Recognition of a PilT domain protein by a nanobody

A methionine at the very start of the target chain marked this site, which also took in several strand residues, nearby helical leucines and a few glutamates. The target was a PilT protein domain-containing protein from candidate division WS6 bacterium 34_10, and the binder was a 113-residue nanobody. Nothing was measured at the bench: all structures and effects on binding were computed.

Target sequence: MNTVYLDTNIFMNILTDRNLKSISIDEIKPFLETSSVYMSTLSVHIAYYVLKIKPNSDIDRKVRDFLSLINLVDLDASIINKALKSYITDFEDTLQYYSAISEQCEYILTRDIKDFEKLKRNIPSEIEIAMDLKTIN

Starting nanobody: DVQLQASGGGSVQAGGSLRLSCVASQNIYIFNNMGWYRQVPGSQRERVALIKNDGTKYAGSVEGRFTISRDNAKNSIYLQMNNLKPEDSAVYYCRADLPIAYWGQGTQVTVSS

Numbering runs sequentially along each chain and follows no antibody scheme. Each mutant was made from the current lead, initially the starting nanobody, and compared with it.

With Asn32→Ser/Asn53→Gly/Asp97→Ala included, the binder was predicted to fall far short of the current lead. Asn32 in CDR1 had hydrogen-bonded to the backbone of target Ser68 and Ile70, Asn53 in CDR2 to that of target Glu33, and Asp97 in CDR3 had rested against target Asn71. The shorter residues perhaps could not reach these partners, but the mutant could not be placed reliably.

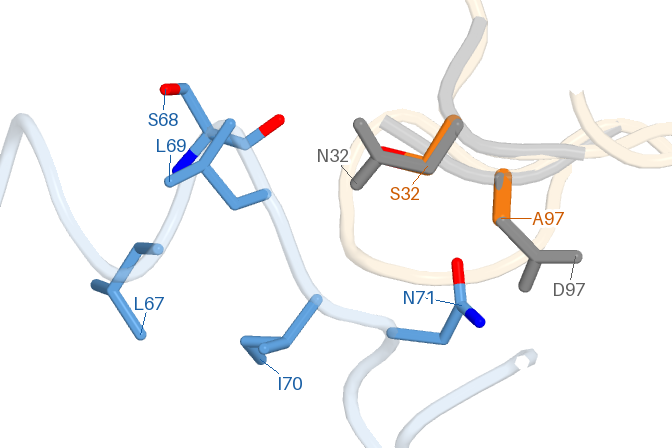
Asn32→Ser and Asp97→Ala overlaid on the lead's pose near target Ser68 and Asn71, with old side chains gray, new ones orange and target residues blue. These views use one predicted model apiece and draw its polar contacts as dashes; the description keeps to bonds found in a majority of the models.

The prediction for Asn33→Tyr/Leu50→Ile/Lys52→Glu was a large loss of binding. Asn33 had hydrogen-bonded to target Asn71, Leu50 had lain against target Met1, and Lys52 had touched target Met1, Glu33 and Ser35 while bonding to the Leu32 backbone. No dependable complex emerged. Reversing a charge beside a target glutamate was one plausible cause among the three substitutions.

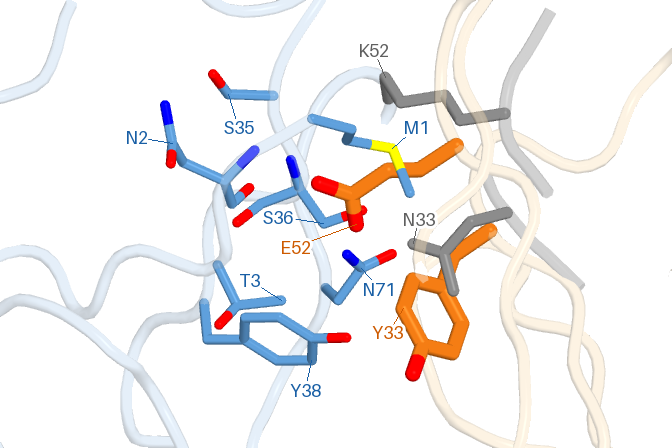
Lys52→Glu and Asn33→Tyr overlaid on the lead's pose near target Met1, Ser35 and Asn71.

Against the current lead, Asn32→Arg/Leu50→Phe/Asn53→Arg lost heavily on predicted binding. Two asparagines that bonded to the target backbone and the leucine beside target Met1 all gave way to larger residues. Crowding was possible, although the mutant's position was too uncertain to show it.

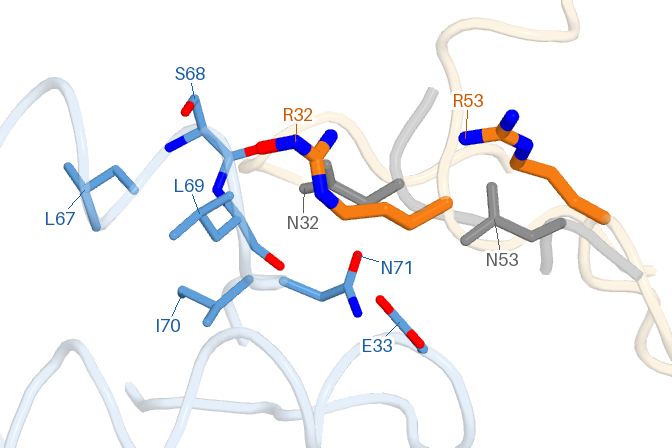
Asn32→Arg and Asn53→Arg with target Glu33 and Leu67 through Asn71.

For Gly55→Tyr/Asp97→His/Pro99→Met, binding was expected to be stronger, and this mutant became the current lead. Where Gly55 had only grazed target Met1, the tyrosine lay against both Met1 and Thr34. His97 kept the contact with target Asn71, reached target Tyr38 and hydrogen-bonded to the target's Leu72 backbone. Met99 retained proline's packing against target Leu67 and Leu72 and its main-chain bond to Leu72, but not its contact with Ile70. The binder's Asn33 switched its bonding from target Asn71 to Ser36 and Tyr38. The surface covered by the two new rings probably helped, though this comparison could not apportion credit.

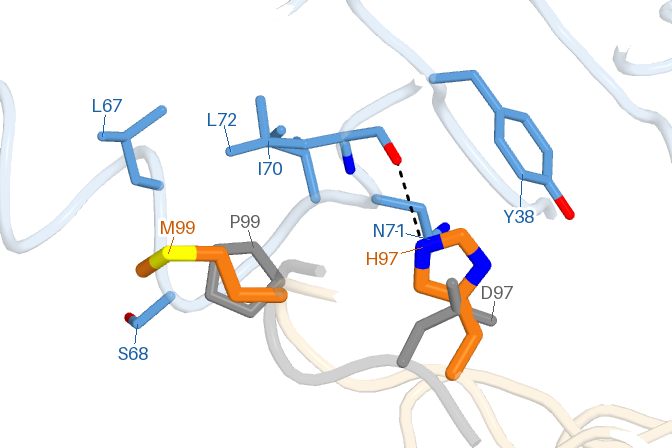
Pro99→Met and Asp97→His with target Tyr38, Leu67, Asn71 and Leu72.

Once Tyr58→Glu was introduced, the modelled interaction persisted at about the same strength. Neither residue at this CDR2 position held a lasting contact with the target, which probably explained the tolerance. His97 gained some packing against target Leu72, but the lead was unchanged.

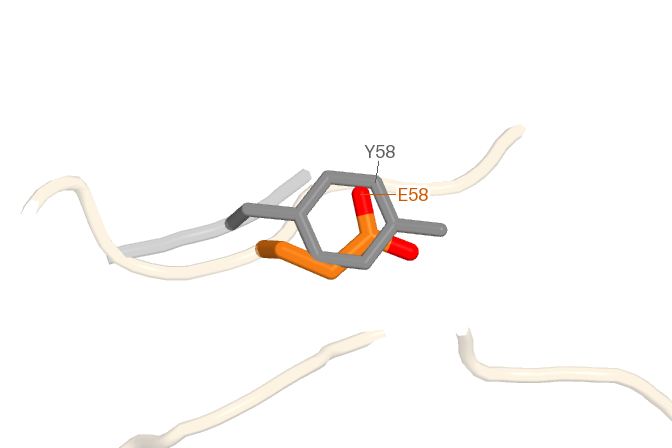
Tyr58→Glu, with no target residue near enough to be drawn.

With Leu50→Tyr in place, the binder was predicted to underperform the current lead by a wide margin. The tyrosine still met target Met1, and also touched target Thr3 and hydrogen-bonded to target Ser36. Other contacts were gained too, while Arg47 lost its packing against target Thr3 and Lys52 against target Glu33. The contacts did not readily explain so large a loss, although the ring may have disturbed its neighbours.

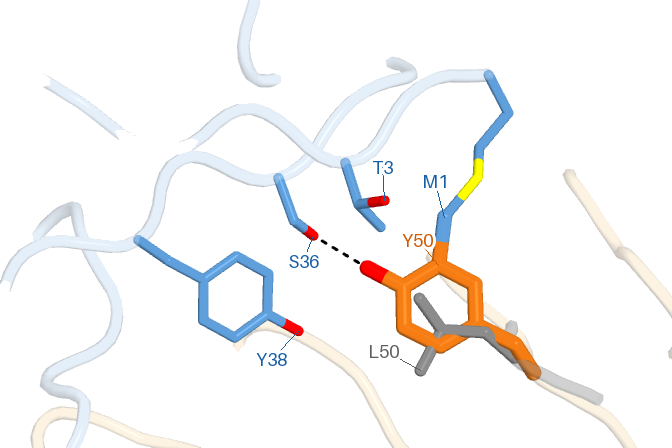
Leu50→Tyr with target Met1, Thr3, Ser36 and Tyr38.

The computed result for Asn32→Tyr/Asn53→Tyr/His97→Leu was a steep loss of binding. In the lead, Asn32 bonded to target Ile70 and Asn71, Asn53 to the target's Glu33 backbone, and His97 to its Leu72 backbone. A leucine side chain cannot hydrogen-bond and tyrosine reaches differently from asparagine, but without a trustworthy complex the cause remained open.

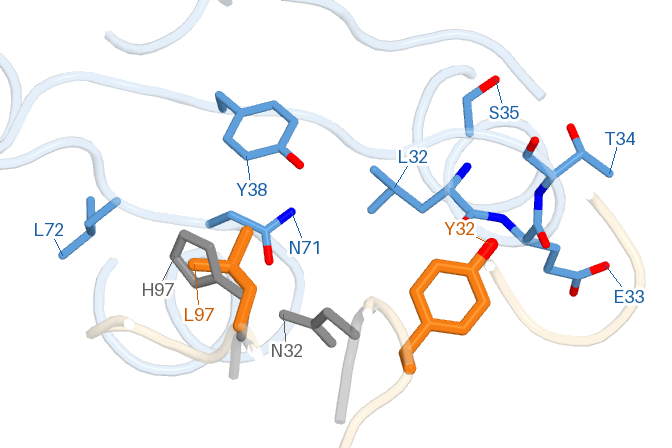
Asn32→Tyr and His97→Leu overlaid on the lead's pose with target Glu33, Tyr38, Asn71 and Leu72.

Against the current lead, Tyr55→Gly lost badly on modelled binding. This reversion removed the ring that covered target Met1 and Thr34, and the binder no longer settled into a clear orientation. As a lone substitution, it showed that this lead depended on Tyr55, probably because the ring buried the nonpolar methionine.

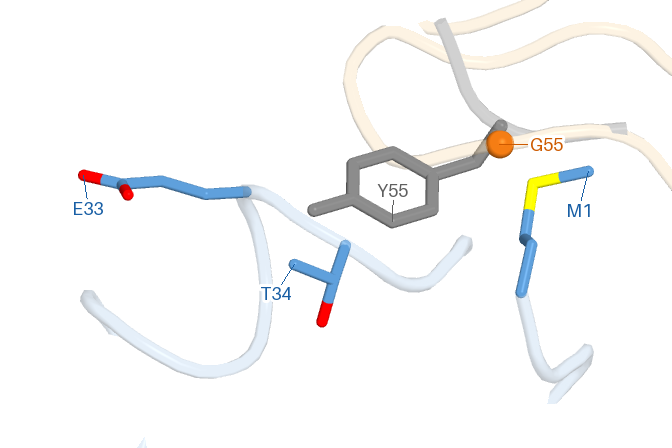
Tyr55→Gly overlaid on the lead's pose near target Met1, Glu33 and Thr34.

For Ile51→Tyr/Thr56→Asn/Met99→Phe, binding was expected to be much weaker than the lead's. Positions 51 and 56 only brushed target Met1, before and after. Phe99 kept the contact with target Leu67 and the main-chain bond to Leu72 but no longer packed against Leu72, while Lys52 gained a bond to the target's Ser35 backbone. A rigid ring may have fitted the leucines less well than flexible methionine, or the other substitutions may have distorted CDR2.

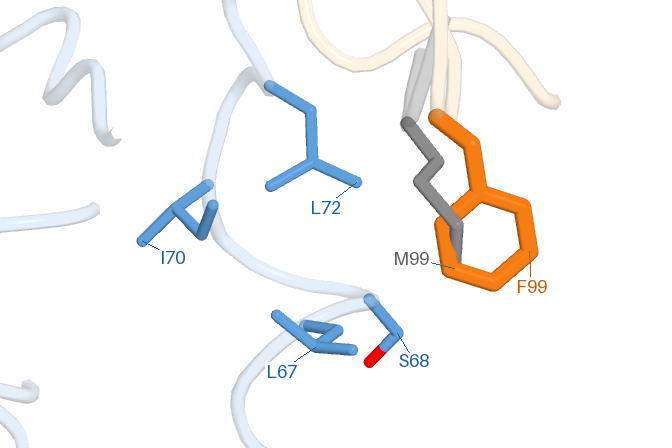
Met99→Phe with target Leu67, Ser68, Ile70 and Leu72.

Once Arg95→Met/His97→Ser/Leu98→Thr was introduced, the predicted interaction weakened sharply. Arg95 had formed a salt bridge with target Glu103, His97 had engaged target Tyr38, Asn71 and Leu72, and Leu98 had skimmed target Ile70 and Asn71. None of the replacements kept a stable contact, and Lys52 lost its packing against target Met1 and Ser35. Removing both charge and ring apparently released this stretch of CDR3.

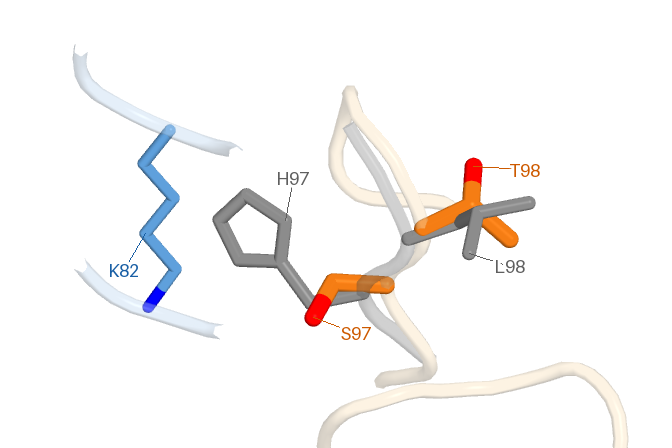
His97→Ser and Leu98→Thr near target Lys82, with the lead overlaid on the mutant's pose.

The prediction for Asn33→Phe/Thr56→Tyr/Arg95→Ile was a large drop in binding. Thr56 had hardly met the target, but Asn33 had bonded to target Ser36 and Tyr38, and Arg95 had paired with target Glu103. Hydrocarbon side chains could supply neither polar interaction, which may be why no convincing complex formed.

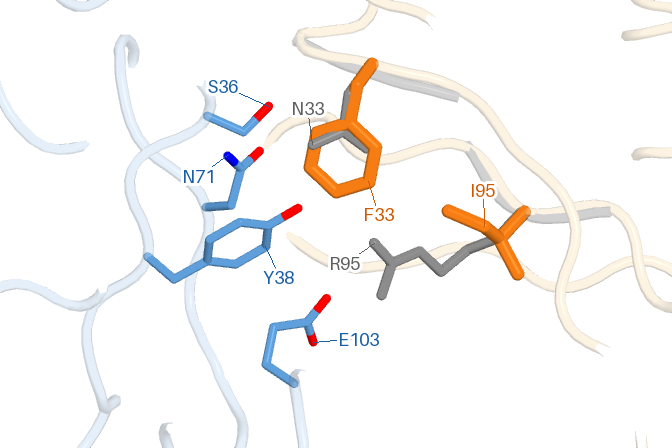
Asn33→Phe and Arg95→Ile overlaid on the lead's pose near target Ser36, Tyr38, Asn71 and Glu103.

Against the current lead, Ile51→Leu lost on predicted binding. Both isomers made only glancing contact with target Met1, and the one change elsewhere was that framework Arg47 stopped packing against target Thr3. The contacts explained little; isoleucine may have supported the shape of CDR2.

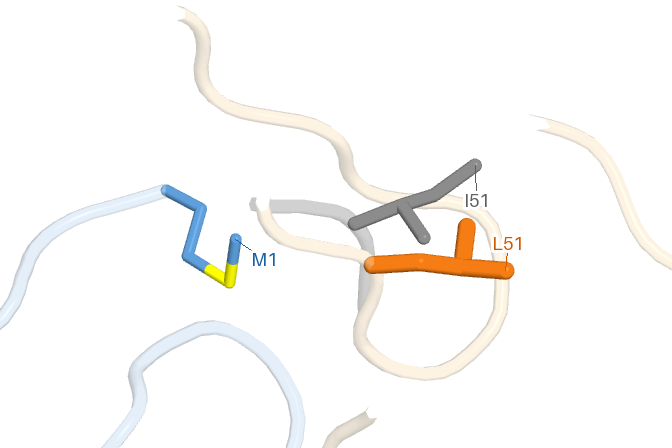
Ile51→Leu beside target Met1.

For Asn33→His/Lys52→Tyr/Arg95→His, expected binding was far below the lead's. The original residues had bonded to target Ser36 and Tyr38, the Leu32 backbone, and Glu103, respectively. The mutant's placement was uncertain, but exchanging two flexible cations for largely neutral rings plausibly suited this glutamate-bearing surface poorly.

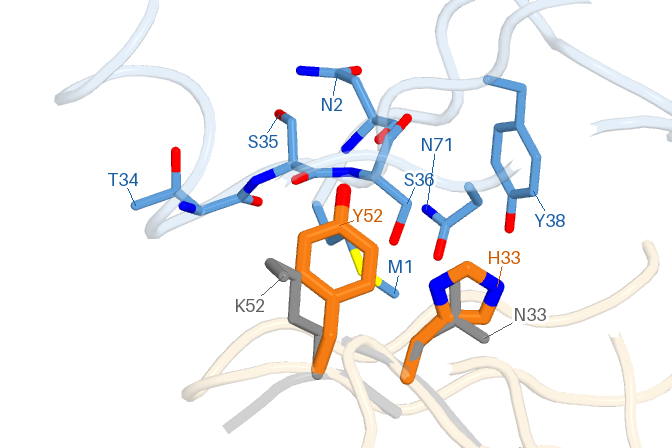
Lys52→Tyr and Asn33→His overlaid on the lead's pose near target Met1, Ser35, Ser36 and Tyr38.

Once Asn53→Gly/His97→Asn/Met99→Gly was introduced, the computed interaction became much weaker. Position 53 lost its bond to target Glu33, and Asn97 retained only the contact with target Asn71. Gly99 made main-chain bonds to target Ile70 and Leu72 but had no side chain to cover the leucines. New bonds from Gln44 to target Lys82 and from Lys57 to target Met1 did not compensate, suggesting that the lost packing mattered.

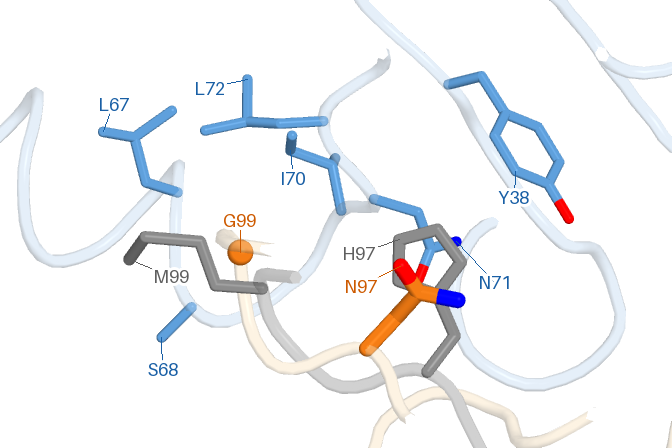
Met99→Gly and His97→Asn with target Tyr38, Leu67, Asn71 and Leu72.

With Asn32→Val/Arg95→Phe/Leu98→Ile included, the binder was predicted to trail far behind the current lead. The substitutions removed the amide that bonded to target Ile70 and Asn71 and the charge that paired with target Glu103, and reshaped a leucine at the margin of the interface. No reliable arrangement was found, with the missing salt bridge again a possible cause.

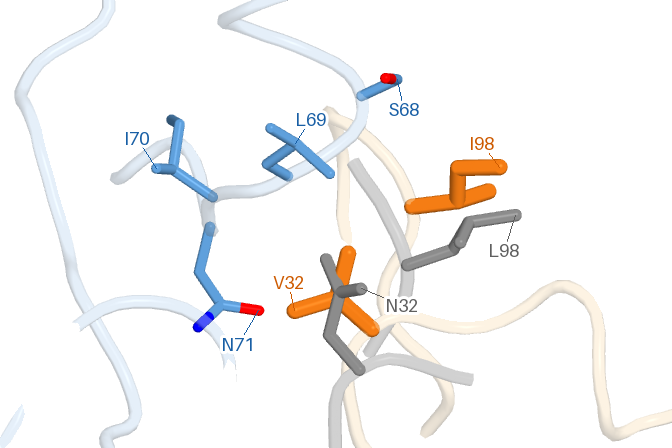
Asn32→Val and Leu98→Ile overlaid on the lead's pose near target Ser68 through Asn71.

The computed result for Asn33→Thr was a gain in binding, and the substitution was carried forward. Asparagine had hydrogen-bonded to target Ser36 and Tyr38, whereas threonine bonded to Ser36 and Asn71. Its compact, hydroxyl-bearing side chain probably fitted these polar strand residues better. The gain came even though Arg47 lost packing against target Thr3 and a bond to Gln104, and Lys52 lost touch with target Met1.

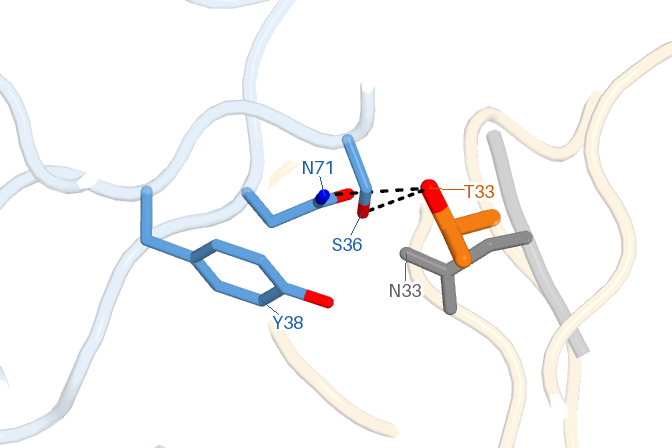
Asn33→Thr with target Ser36, Tyr38 and Asn71.

Against the current lead, Phe31→Arg/Asn32→Phe/Tyr58→Glu won on predicted binding and replaced it. Arg31 just reached target Leu69, where Phe31 had made no lasting contact, and position 58 stayed clear of the target. Phe32 gave up all of asparagine's contacts with target Leu69, Ile70 and Asn71. Elsewhere, Arg47 gained a bond to target Thr3, Lys52 packing against target Met1, and His97 packing against target Tyr38, while Asn53 lost its bond to target Glu33 and Lys57 its packing against target Glu106. These exchanges did not clearly explain the gain. The earlier tie for Tyr58→Glu alone pointed tentatively to an indirect effect of the CDR1 pair.

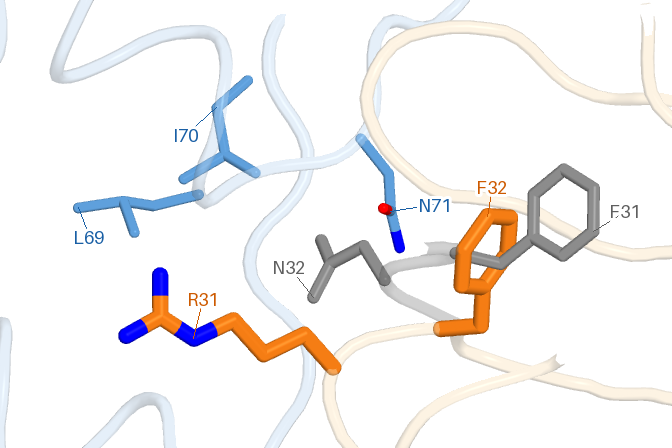
Asn32→Phe and Phe31→Arg with target Leu69, Ile70 and Asn71.

For Thr33→Ile/Tyr55→His/Arg95→Leu, binding was expected to be far weaker than the current lead's. Lacking a hydroxyl, Ile33 lost the bonds to target Ser36 and Asn71. His55 still touched target Thr34 but no longer covered Met1, and Leu95 could not pair with target Glu103. Any of these losses could have contributed.

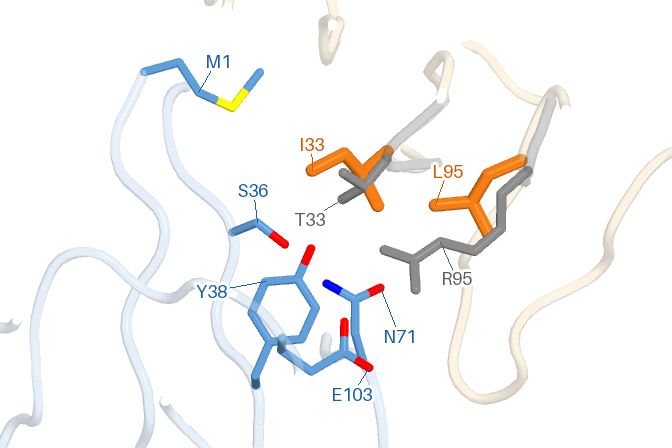
Thr33→Ile and Arg95→Leu with target Ser36, Tyr38, Asn71 and Glu103.

The best design overall thus carried Phe31→Arg/Asn32→Phe/Asn33→Thr/Gly55→Tyr/Tyr58→Glu/Asp97→His/Pro99→Met. It was predicted to bind far better than the starting nanobody, through a confidently modelled interface.

Final nanobody: DVQLQASGGGSVQAGGSLRLSCVASQNIYIRFTMGWYRQVPGSQRERVALIKNDYTKEAGSVEGRFTISRDNAKNSIYLQMNNLKPEDSAVYYCRAHLMIAYWGQGTQVTVSS

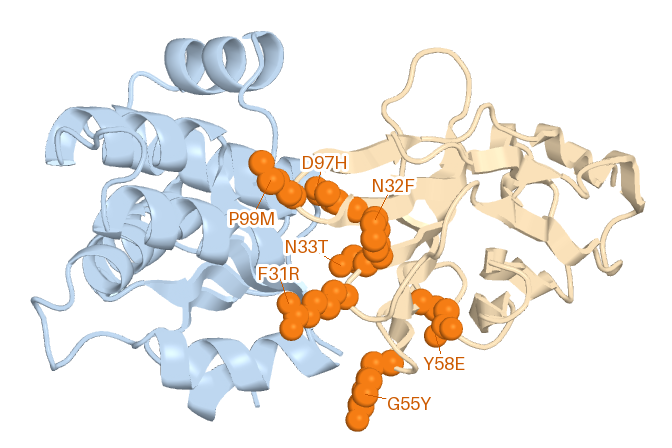
The whole final complex, with the target pale blue, the binder pale orange and side chains that differ from the start as orange spheres.

Taken together, the predictions favored a binder that covered two nonpolar patches and satisfied the polar groups around them. Target Met1 was best met by Leu50, Lys52 and a tyrosine at 55, and target Leu67 and Leu72 by a flexible methionine at 99, whose main chain bonded to target Ile70 and Leu72. Beside it, Leu98 rested against target Leu69. The target's Ser36, Tyr38 and Asn71 suited a small hydroxyl-bearing residue at 33 and a histidine at 97 that could both pack and hydrogen-bond. Cations completed the interface, with Arg95 paired to target Glu103, Lys57 to target Glu106, and Arg47 bonded to target Thr3 and Gln104.

Single substitutions gave the clearest guidance: the predictions favored threonine over asparagine at 33 and disfavored tyrosine at 50, leucine at 51 and glycine at 55. Every mutant that replaced Lys52, Arg95, His97 or Met99 also fared much worse, so these residues seemed best kept, although each was only ever changed alongside others. Position 58 tolerated glutamate, and the hydrogen bonds of Asn32 were dispensable in the final setting.